The target was a bacterial G/U mismatch-specific DNA glycosylase, a DNA repair enzyme that removes uracil mispaired with guanine. Its modelled binding site was a patch of loops and short helical stretches, where leucine, proline and phenylalanine side chains lay among charged and polar ones.

Target sequence: MSPWKPSREIQLKSIARRVPDVIAENLNVLFCGINPGLYSAAVGHHFAGPGNLFWPTIYKAELTPRLFTAFDEPEMLALGFGITNLVPRASANAEDLTKEELRAGARTVGRKVRKFKPRFLAVLGLAAYRVAFEKTKAQVGFQDPIGATKVYLLPNPSGLNAFHQPAVLNEMFGAFRAELLKPGL

The starting design was a three-helix minibinder of 63 residues: MEEAMKEAARNPEHREAVWRWFRRWYEENGLDPEKAEPGSGDPEVRRRYYEAFEAFLRAELAR

Backbone model:
């Protein structure tokens, strides 16, 4: 499907819409965002907003062989990468989500991980992870596993932190890529 | 087609072959991997990209 840009009016009409998971059994990485933004919900693809650095970041970290966009999600699957969210409903801001929604999201993602058994779950957002998994001091890097799945916490590639410090974002995703290359099954 | 992608996703060797295929497509067609559009703005090249990817993936899974 060719890329397109939703108007602001269409974006606002996308409140509470859901974006389908990109998911399969035995993925190398299941990326887990917080929830869809309005741009992403409008186009029906993950991390699609113009302020989201996810796609260029995973390319610069050499997780993908070329720059992808949100419209290339099917090819991500063939590389062994999936995408889900803690909370399925779209909102204008992640701060619009309740603590209960985030905690329920952690339970739902836990069930998905146990069912699909990715090698890694990569959660994209420290603040959301801390609330959702009740780990108030969690830092970037490895977390308690879910079954055999390794859990890795990364910065949110969207928002002010990503915008102001793209080199730090690139470094942290590069460190994650180095862990993926290890044969430690 | 979706099922083929899911099947490739399960196998590290297939995933690595997919990686190399994307790089080769860009190299052989003189495309810049930093541009997200695989057809370089040409709808015919983009159509050939998707056809070639599907053919590659089916051949890879048949191995």
């Amino acid at each position: 499907m060719s890329p397109w840009k939703p108007s602001r009016e269409i974006q606002l009409k996308s409140i509470a819409r859901r974006v389908p998971d990109v998911i399969a059994e035995n993925l190398n990485v299941l990326f887990c965002g917080i929830n869809p933004g309005l741009y992403s919900a409008a186009v029906g693809h993950h991390f699609a907003g113009p302020g989201n650095l996810f796609w260029p970041t995973i390319y610069k970290a050499e997780l993908t062989p070329r720059l992808f966009t949100a419209f290339d999600e099917p090819e991500m699957l063939a590389l062994g990468f999936g995408i889900t969210n803690l909370v399925p409903r779209a909102s204008a801001n992640a701060e619009d989500l309740t603590k209960e929604e985030l905690r329920a999201g952690a339970r739902t993602v836990g069930r998905k991980v146990r069912k699909f058994k990715p090698r890694f779950l990569a959660v994209l957002g420290l603040a959301a992870y801390r609330v959702a998994f009740e780990k108030t001091k969690a830092q970037v890097g490895f977390q308690d596993p879910i079954g055999a799945t390794k859990v890795y916490l990364l910065p949110n590639p969207s928002g002010l932190n990503a915008f102001h410090q793209p080199a730090v974002l690139n470094e942290m995703f590069g460190a994650f890529r180095a862990e993926l290359l290890k044969p430690g099954l | 087609m979706e099922e083929a992608m899911k099947e490739a996703a399960r196998n590290p060797e297939h995933r690595e072959a997919v990686w190399r295929w994307f790089r080769r497509w860009y190299e052989e067609n003189g495309l810049d991997p930093e541009k997200a559009e695989p057809g370089s703005g040409d709808p015919e090249v983009r159509r050939r990209y998707y056809e070639a990817f599907e053919a590659f993936l089916r051949a890879e899974l048949a191995r």

All structures were computed rather than measured, and each change in binding reflects how a prediction rated that variant's interface. Each round made one substitution in the parent sequence, meaning the best design up to that point.

The first round tried E34A in a binder loop, and predicted affinity for the target fell sharply. The glutamate had rested against target Y59. Alanine is probably too short to reach that ring, but the variant could not be placed reliably on the target, so the cause of so large a drop remained uncertain. The starting design stayed as the parent sequence.

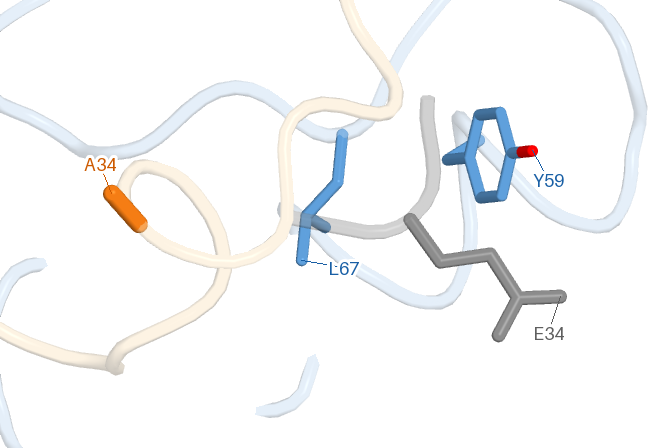
E34A near target Y59 and L67, with the variant laid onto the earlier design's pose, the old side chain in gray, the new one in orange and target residues in blue. In every panel, a dashed line is a polar contact in that particular model; the description keeps to bonds found in a majority of the models.

Next came R15L in the binder's second helix, a variant one would expect to bind far more weakly than the parent sequence. The arginine had hydrogen-bonded to the backbone of target N26 and lain against target N28, L79 and G80. With leucine, no trustworthy bound arrangement emerged. Arginine offers a long stem and a tip that donates hydrogen bonds, and the shorter, nonpolar leucine presumably could not replace that combination.

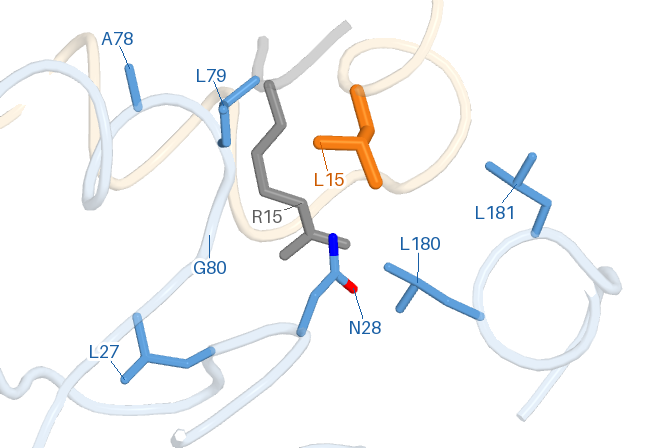
R15L beside target L27, N28, A78, L79 and G80.

For predicted binding, A9T in the binder's first helix was harmful. The alanine had only grazed target N26, L27, L77, A78 and G80. Threonine pressed against target L27 and hydrogen-bonded to the backbone of L77, while binder F53 lost its contact with target E75. The larger, branched side chain may have propped the binder out of position, so that the new local contacts came at a cost elsewhere.

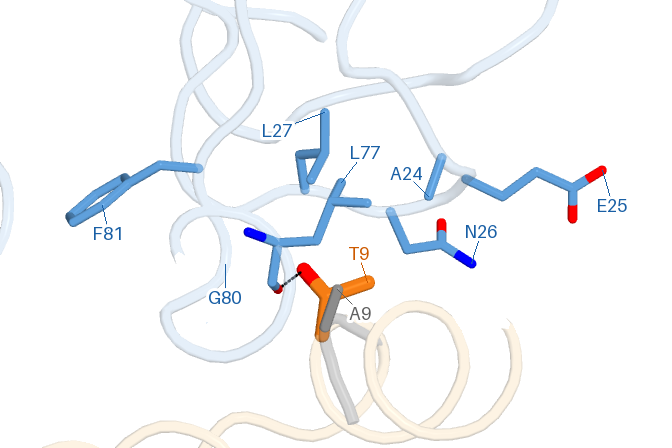
A9T among target N26, L27, L77 and G80.

G39L, in a binder loop, was predicted to leave the design better able to bind the target. The glycine had made no consistent contact, and leucine only brushed target R66 and D72. Elsewhere, binder Y50 gained a hydrogen bond to target E75, and binder F22 lost contact with that same glutamate. Since leucine restricts a backbone more than glycine does, the benefit may have been indirect, through a steadier loop. G39L was carried into the parent sequence.

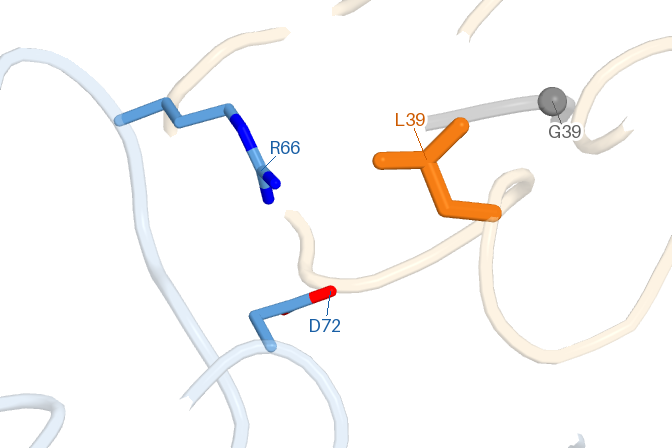
G39L near target R66 and D72, with the old binder laid onto the new pose.

The W19I variant, altered in the second helix, bound the target far worse in the prediction. The tryptophan had covered target T64, P65 and L79, whereas isoleucine scarcely reached P65 and L79. Binder R23 also came away from target P65. New hydrogen bonds, from binder R46 to the backbone of target F71 and from binder Y50 to target D72, did not compensate. Hydrophobicity alone seemed insufficient at a position previously filled by a broad, flat ring.

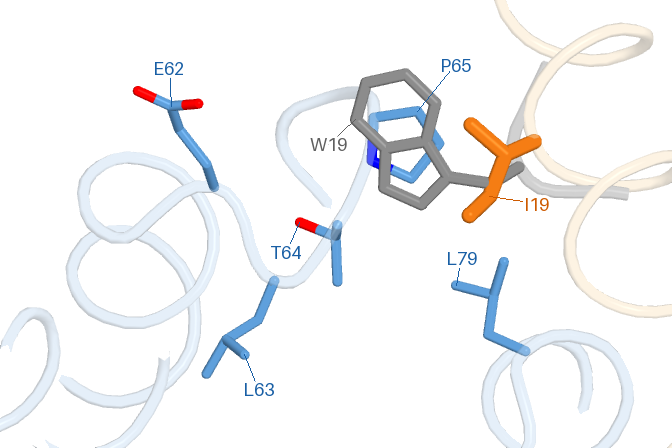
W19I facing target E62, L63, T64, P65 and L79.

Computed affinity improved after F22M, about one turn further along that helix. The phenylalanine had sat against target P65, F68 and L79, and methionine kept those partners while adding target E75. Binder W19 gained hydrogen bonds to the backbone of target E62 and L63, and binder M5 reached target L77, although binder Y26 lost its hydrogen bond to target R66. A flexible nonpolar chain may have fitted this largely hydrophobic patch better than a rigid ring, letting its neighbours settle. The parent sequence now carried G39L and F22M.

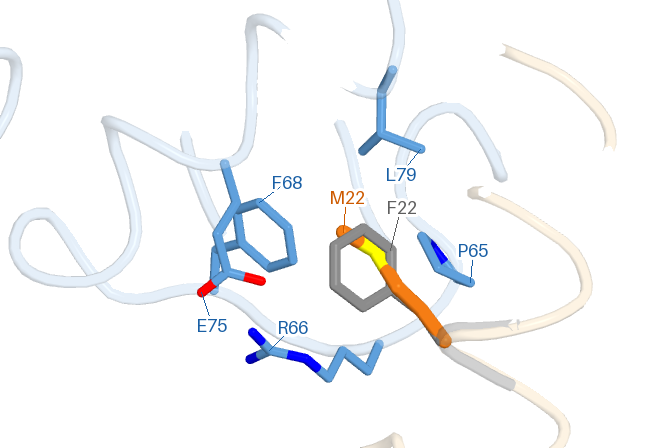
F22M with target P65, R66, F68, E75 and L79.

With M5W in the first helix, one would expect binding about as tight as that of the parent sequence. The methionine had lain across target P74, L77 and A78. Tryptophan did the same and also touched target E75, while binder M22 lost its contact there. The surface apparently had room for a bigger nonpolar group but offered no net reward for it, and methionine was retained.

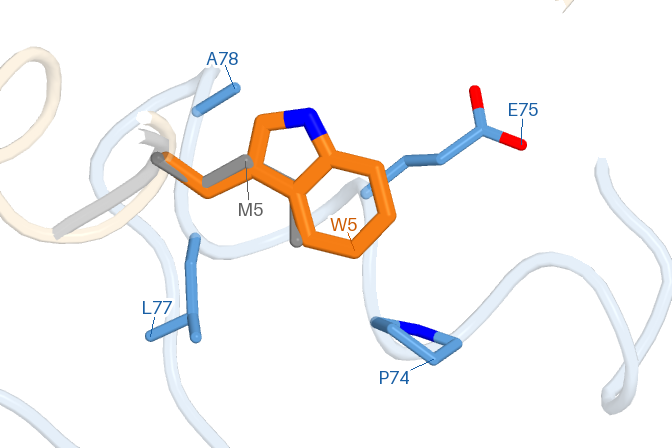
M5W alongside target P74, E75, L77 and A78.

For modelled binding, Y26G in the second helix was essentially inconsequential. The tyrosine had leaned on target R66, and glycine made no lasting contact with the target. The tyrosine's hydrogen bond had already disappeared with F22M, and what remained, a ring against a flexible arginine, seemed to contribute little. The substitution was not carried forward.

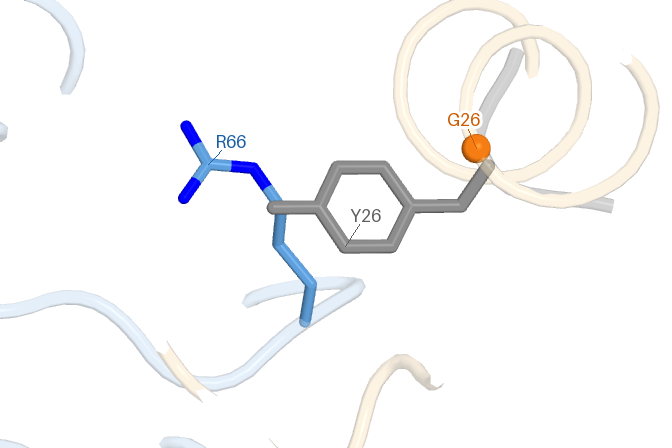
Y26G next to target R66.

The M22E variant was predicted to leave the binder far less able to bind the target. The methionine had nestled against target P65, F68, E75 and L79, but the glutamate variant gave no dependable complex to inspect. A likely explanation is that burying a charge against nonpolar residues is costly, especially beside the like charge of target E75. Phenylalanine and methionine had both avoided that penalty.

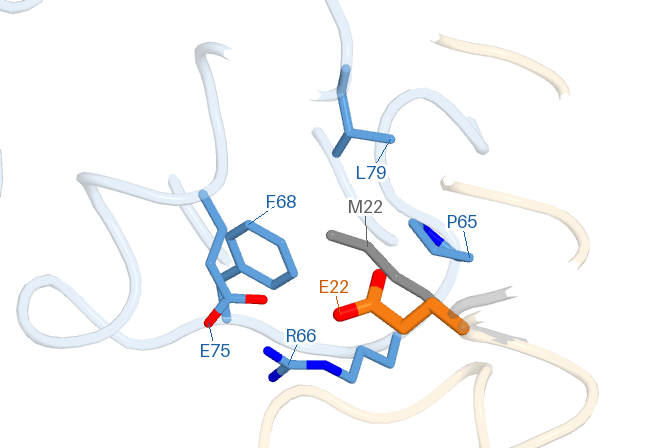
M22E near target P65, R66, F68, E75 and L79, with the variant laid onto the earlier design's pose.

As modelled, the W19G variant bound the target far worse. In this parent sequence the tryptophan hydrogen-bonded to the backbone of target E62 and L63 and rested on target E62, T64, P65 and L79. Glycine, having no side chain, kept only faint contact with P65 and L79. Binder M5 lost target L77, and binder R23 lost a hydrogen bond to the backbone of target P65, although binder R15 regained its bond to the backbone of target N26. Removing the ring appeared to disturb the interface well beyond its own position.

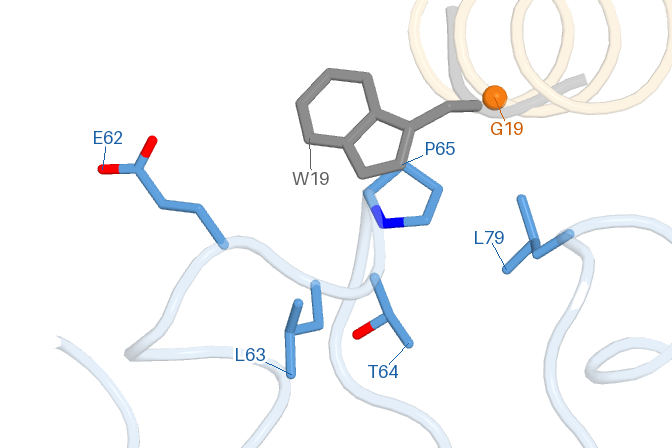
W19G opposite target E62, L63, T64, P65 and L79.

After W19H, predicted affinity was about unchanged. Histidine still lay against target P65 and L79, though it lacked tryptophan's hydrogen bonds and wider reach. Binder R15 again bonded to the backbone of target N26, but that bond had not rescued the glycine variant. Taken with isoleucine and glycine, this result suggested that the main requirement was an aromatic ring seated on target P65 and L79. The parent sequence kept its tryptophan.

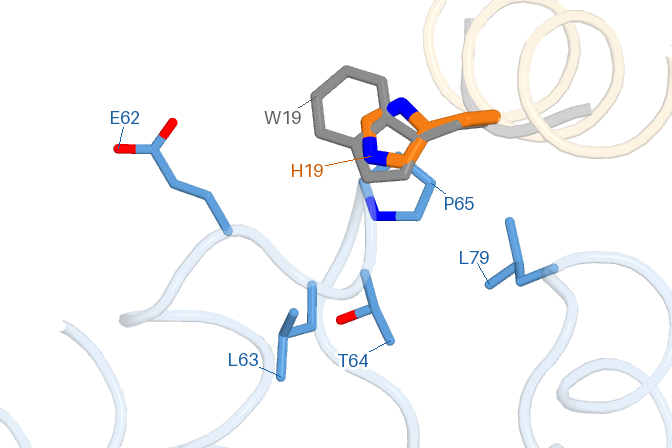
W19H shown with target E62, L63, T64, P65 and L79.

One would expect the R46K variant, changed in the third helix, to bind about as tightly as the parent sequence. The arginine had touched target P3, hydrogen-bonded to the backbone of target F71 and formed a salt bridge with target D72. Lysine instead hydrogen-bonded to the backbone of target M1. Salt bridges exposed to water often add little net stability, which may explain why this one was dispensable. Arginine stayed in place.

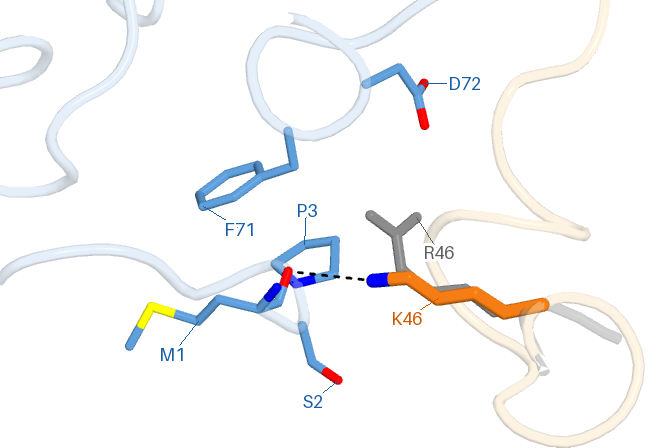
R46K among target M1, S2, P3, F71 and D72.

For computed binding, R10Q in the first helix made little difference. The arginine had formed a salt bridge with target E25 in the starting design, but by this round it only skimmed target E25 and N26. Glutamine made a hydrogen bond to target N26, perhaps merely replacing one that water would otherwise supply. The parent sequence was left as it was.

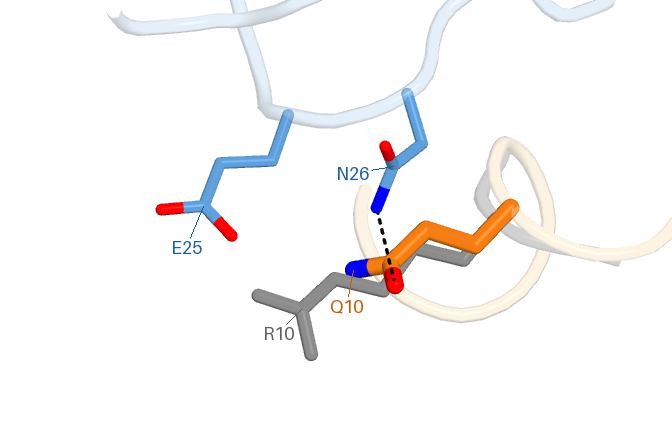
R10Q beside target E25 and N26.

A9G was expected to leave the binder better able to bind the target. Alanine had lightly touched target N26, L27, L77 and G80, and glycine was in similarly light contact with target L27, L77, A78 and G80. Binder R10 came to rest on target N26, while binder R15 lost target G80. These small shifts did not clearly explain the gain, though removing a methyl group may have let the helix sit more comfortably, in keeping with the threonine result. A9G joined the parent sequence.

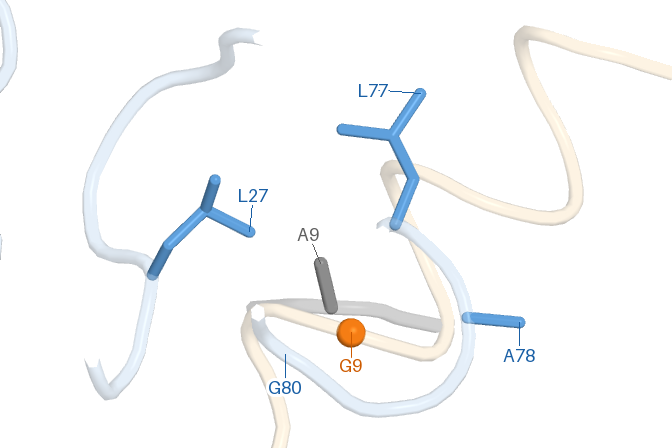
A9G facing target L27, L77, A78 and G80.

The G9V variant was predicted to bind the target far worse. Where glycine had made only glancing contact, valine pressed on target L27, L77 and G80. Binder R15 regained target G80, but binder M5, R10 and W19 lost their packing against target L77, N26 and E62, respectively. Like threonine, valine branches close to the backbone, and it probably acted as a wedge where there was little room. Glycine was kept.

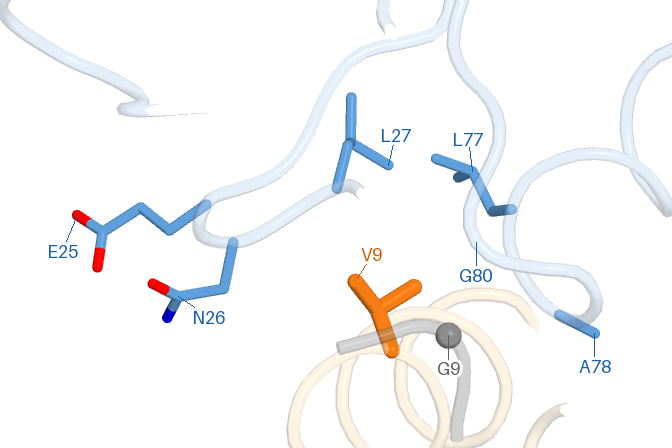
G9V surrounded by target N26, L27, L77, A78 and G80.

The best design overall combined A9G, F22M and G39L. Its predicted binding ranked far above that of the starting design, and its interface was modelled with confidence.

Final sequence: MEEAMKEAGRNPEHREAVWRWMRRWYEENGLDPEKAEPLSGDPEVRRRYYEAFEAFLRAELAR

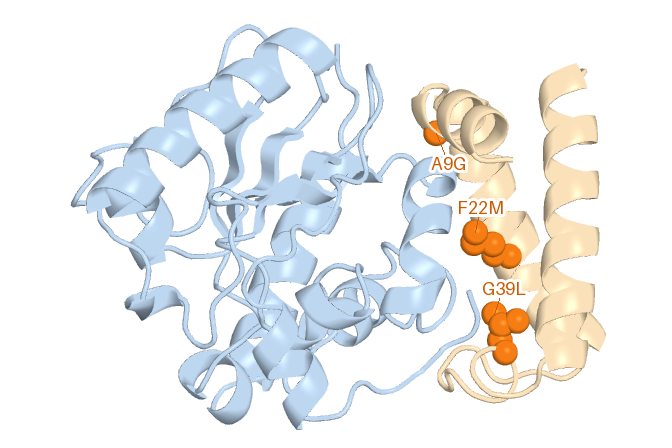
The whole final complex, with the target in pale blue, the binder in pale orange and the side chains that differ from the start as orange spheres.

The predictions favored a binder that covered target P65 and L79 from its second helix. Binder position 19 called for an aromatic ring, either tryptophan or histidine, and fared poorly with isoleucine or glycine. Binder position 22 called for a nonpolar side chain, with methionine ahead of phenylalanine and a negative charge to be avoided. At binder position 9, close to target L27 and L77, the smallest residue was preferred, and branched threonine and valine were disfavored despite their added contacts.

The predictions also favored keeping binder R15 near target N28 and L79, keeping binder E34 against target Y59, and using leucine over glycine at binder position 39. Binder positions 5, 10, 26 and 46 each tolerated the one alternative tried, which made them the likeliest places for variation around that core.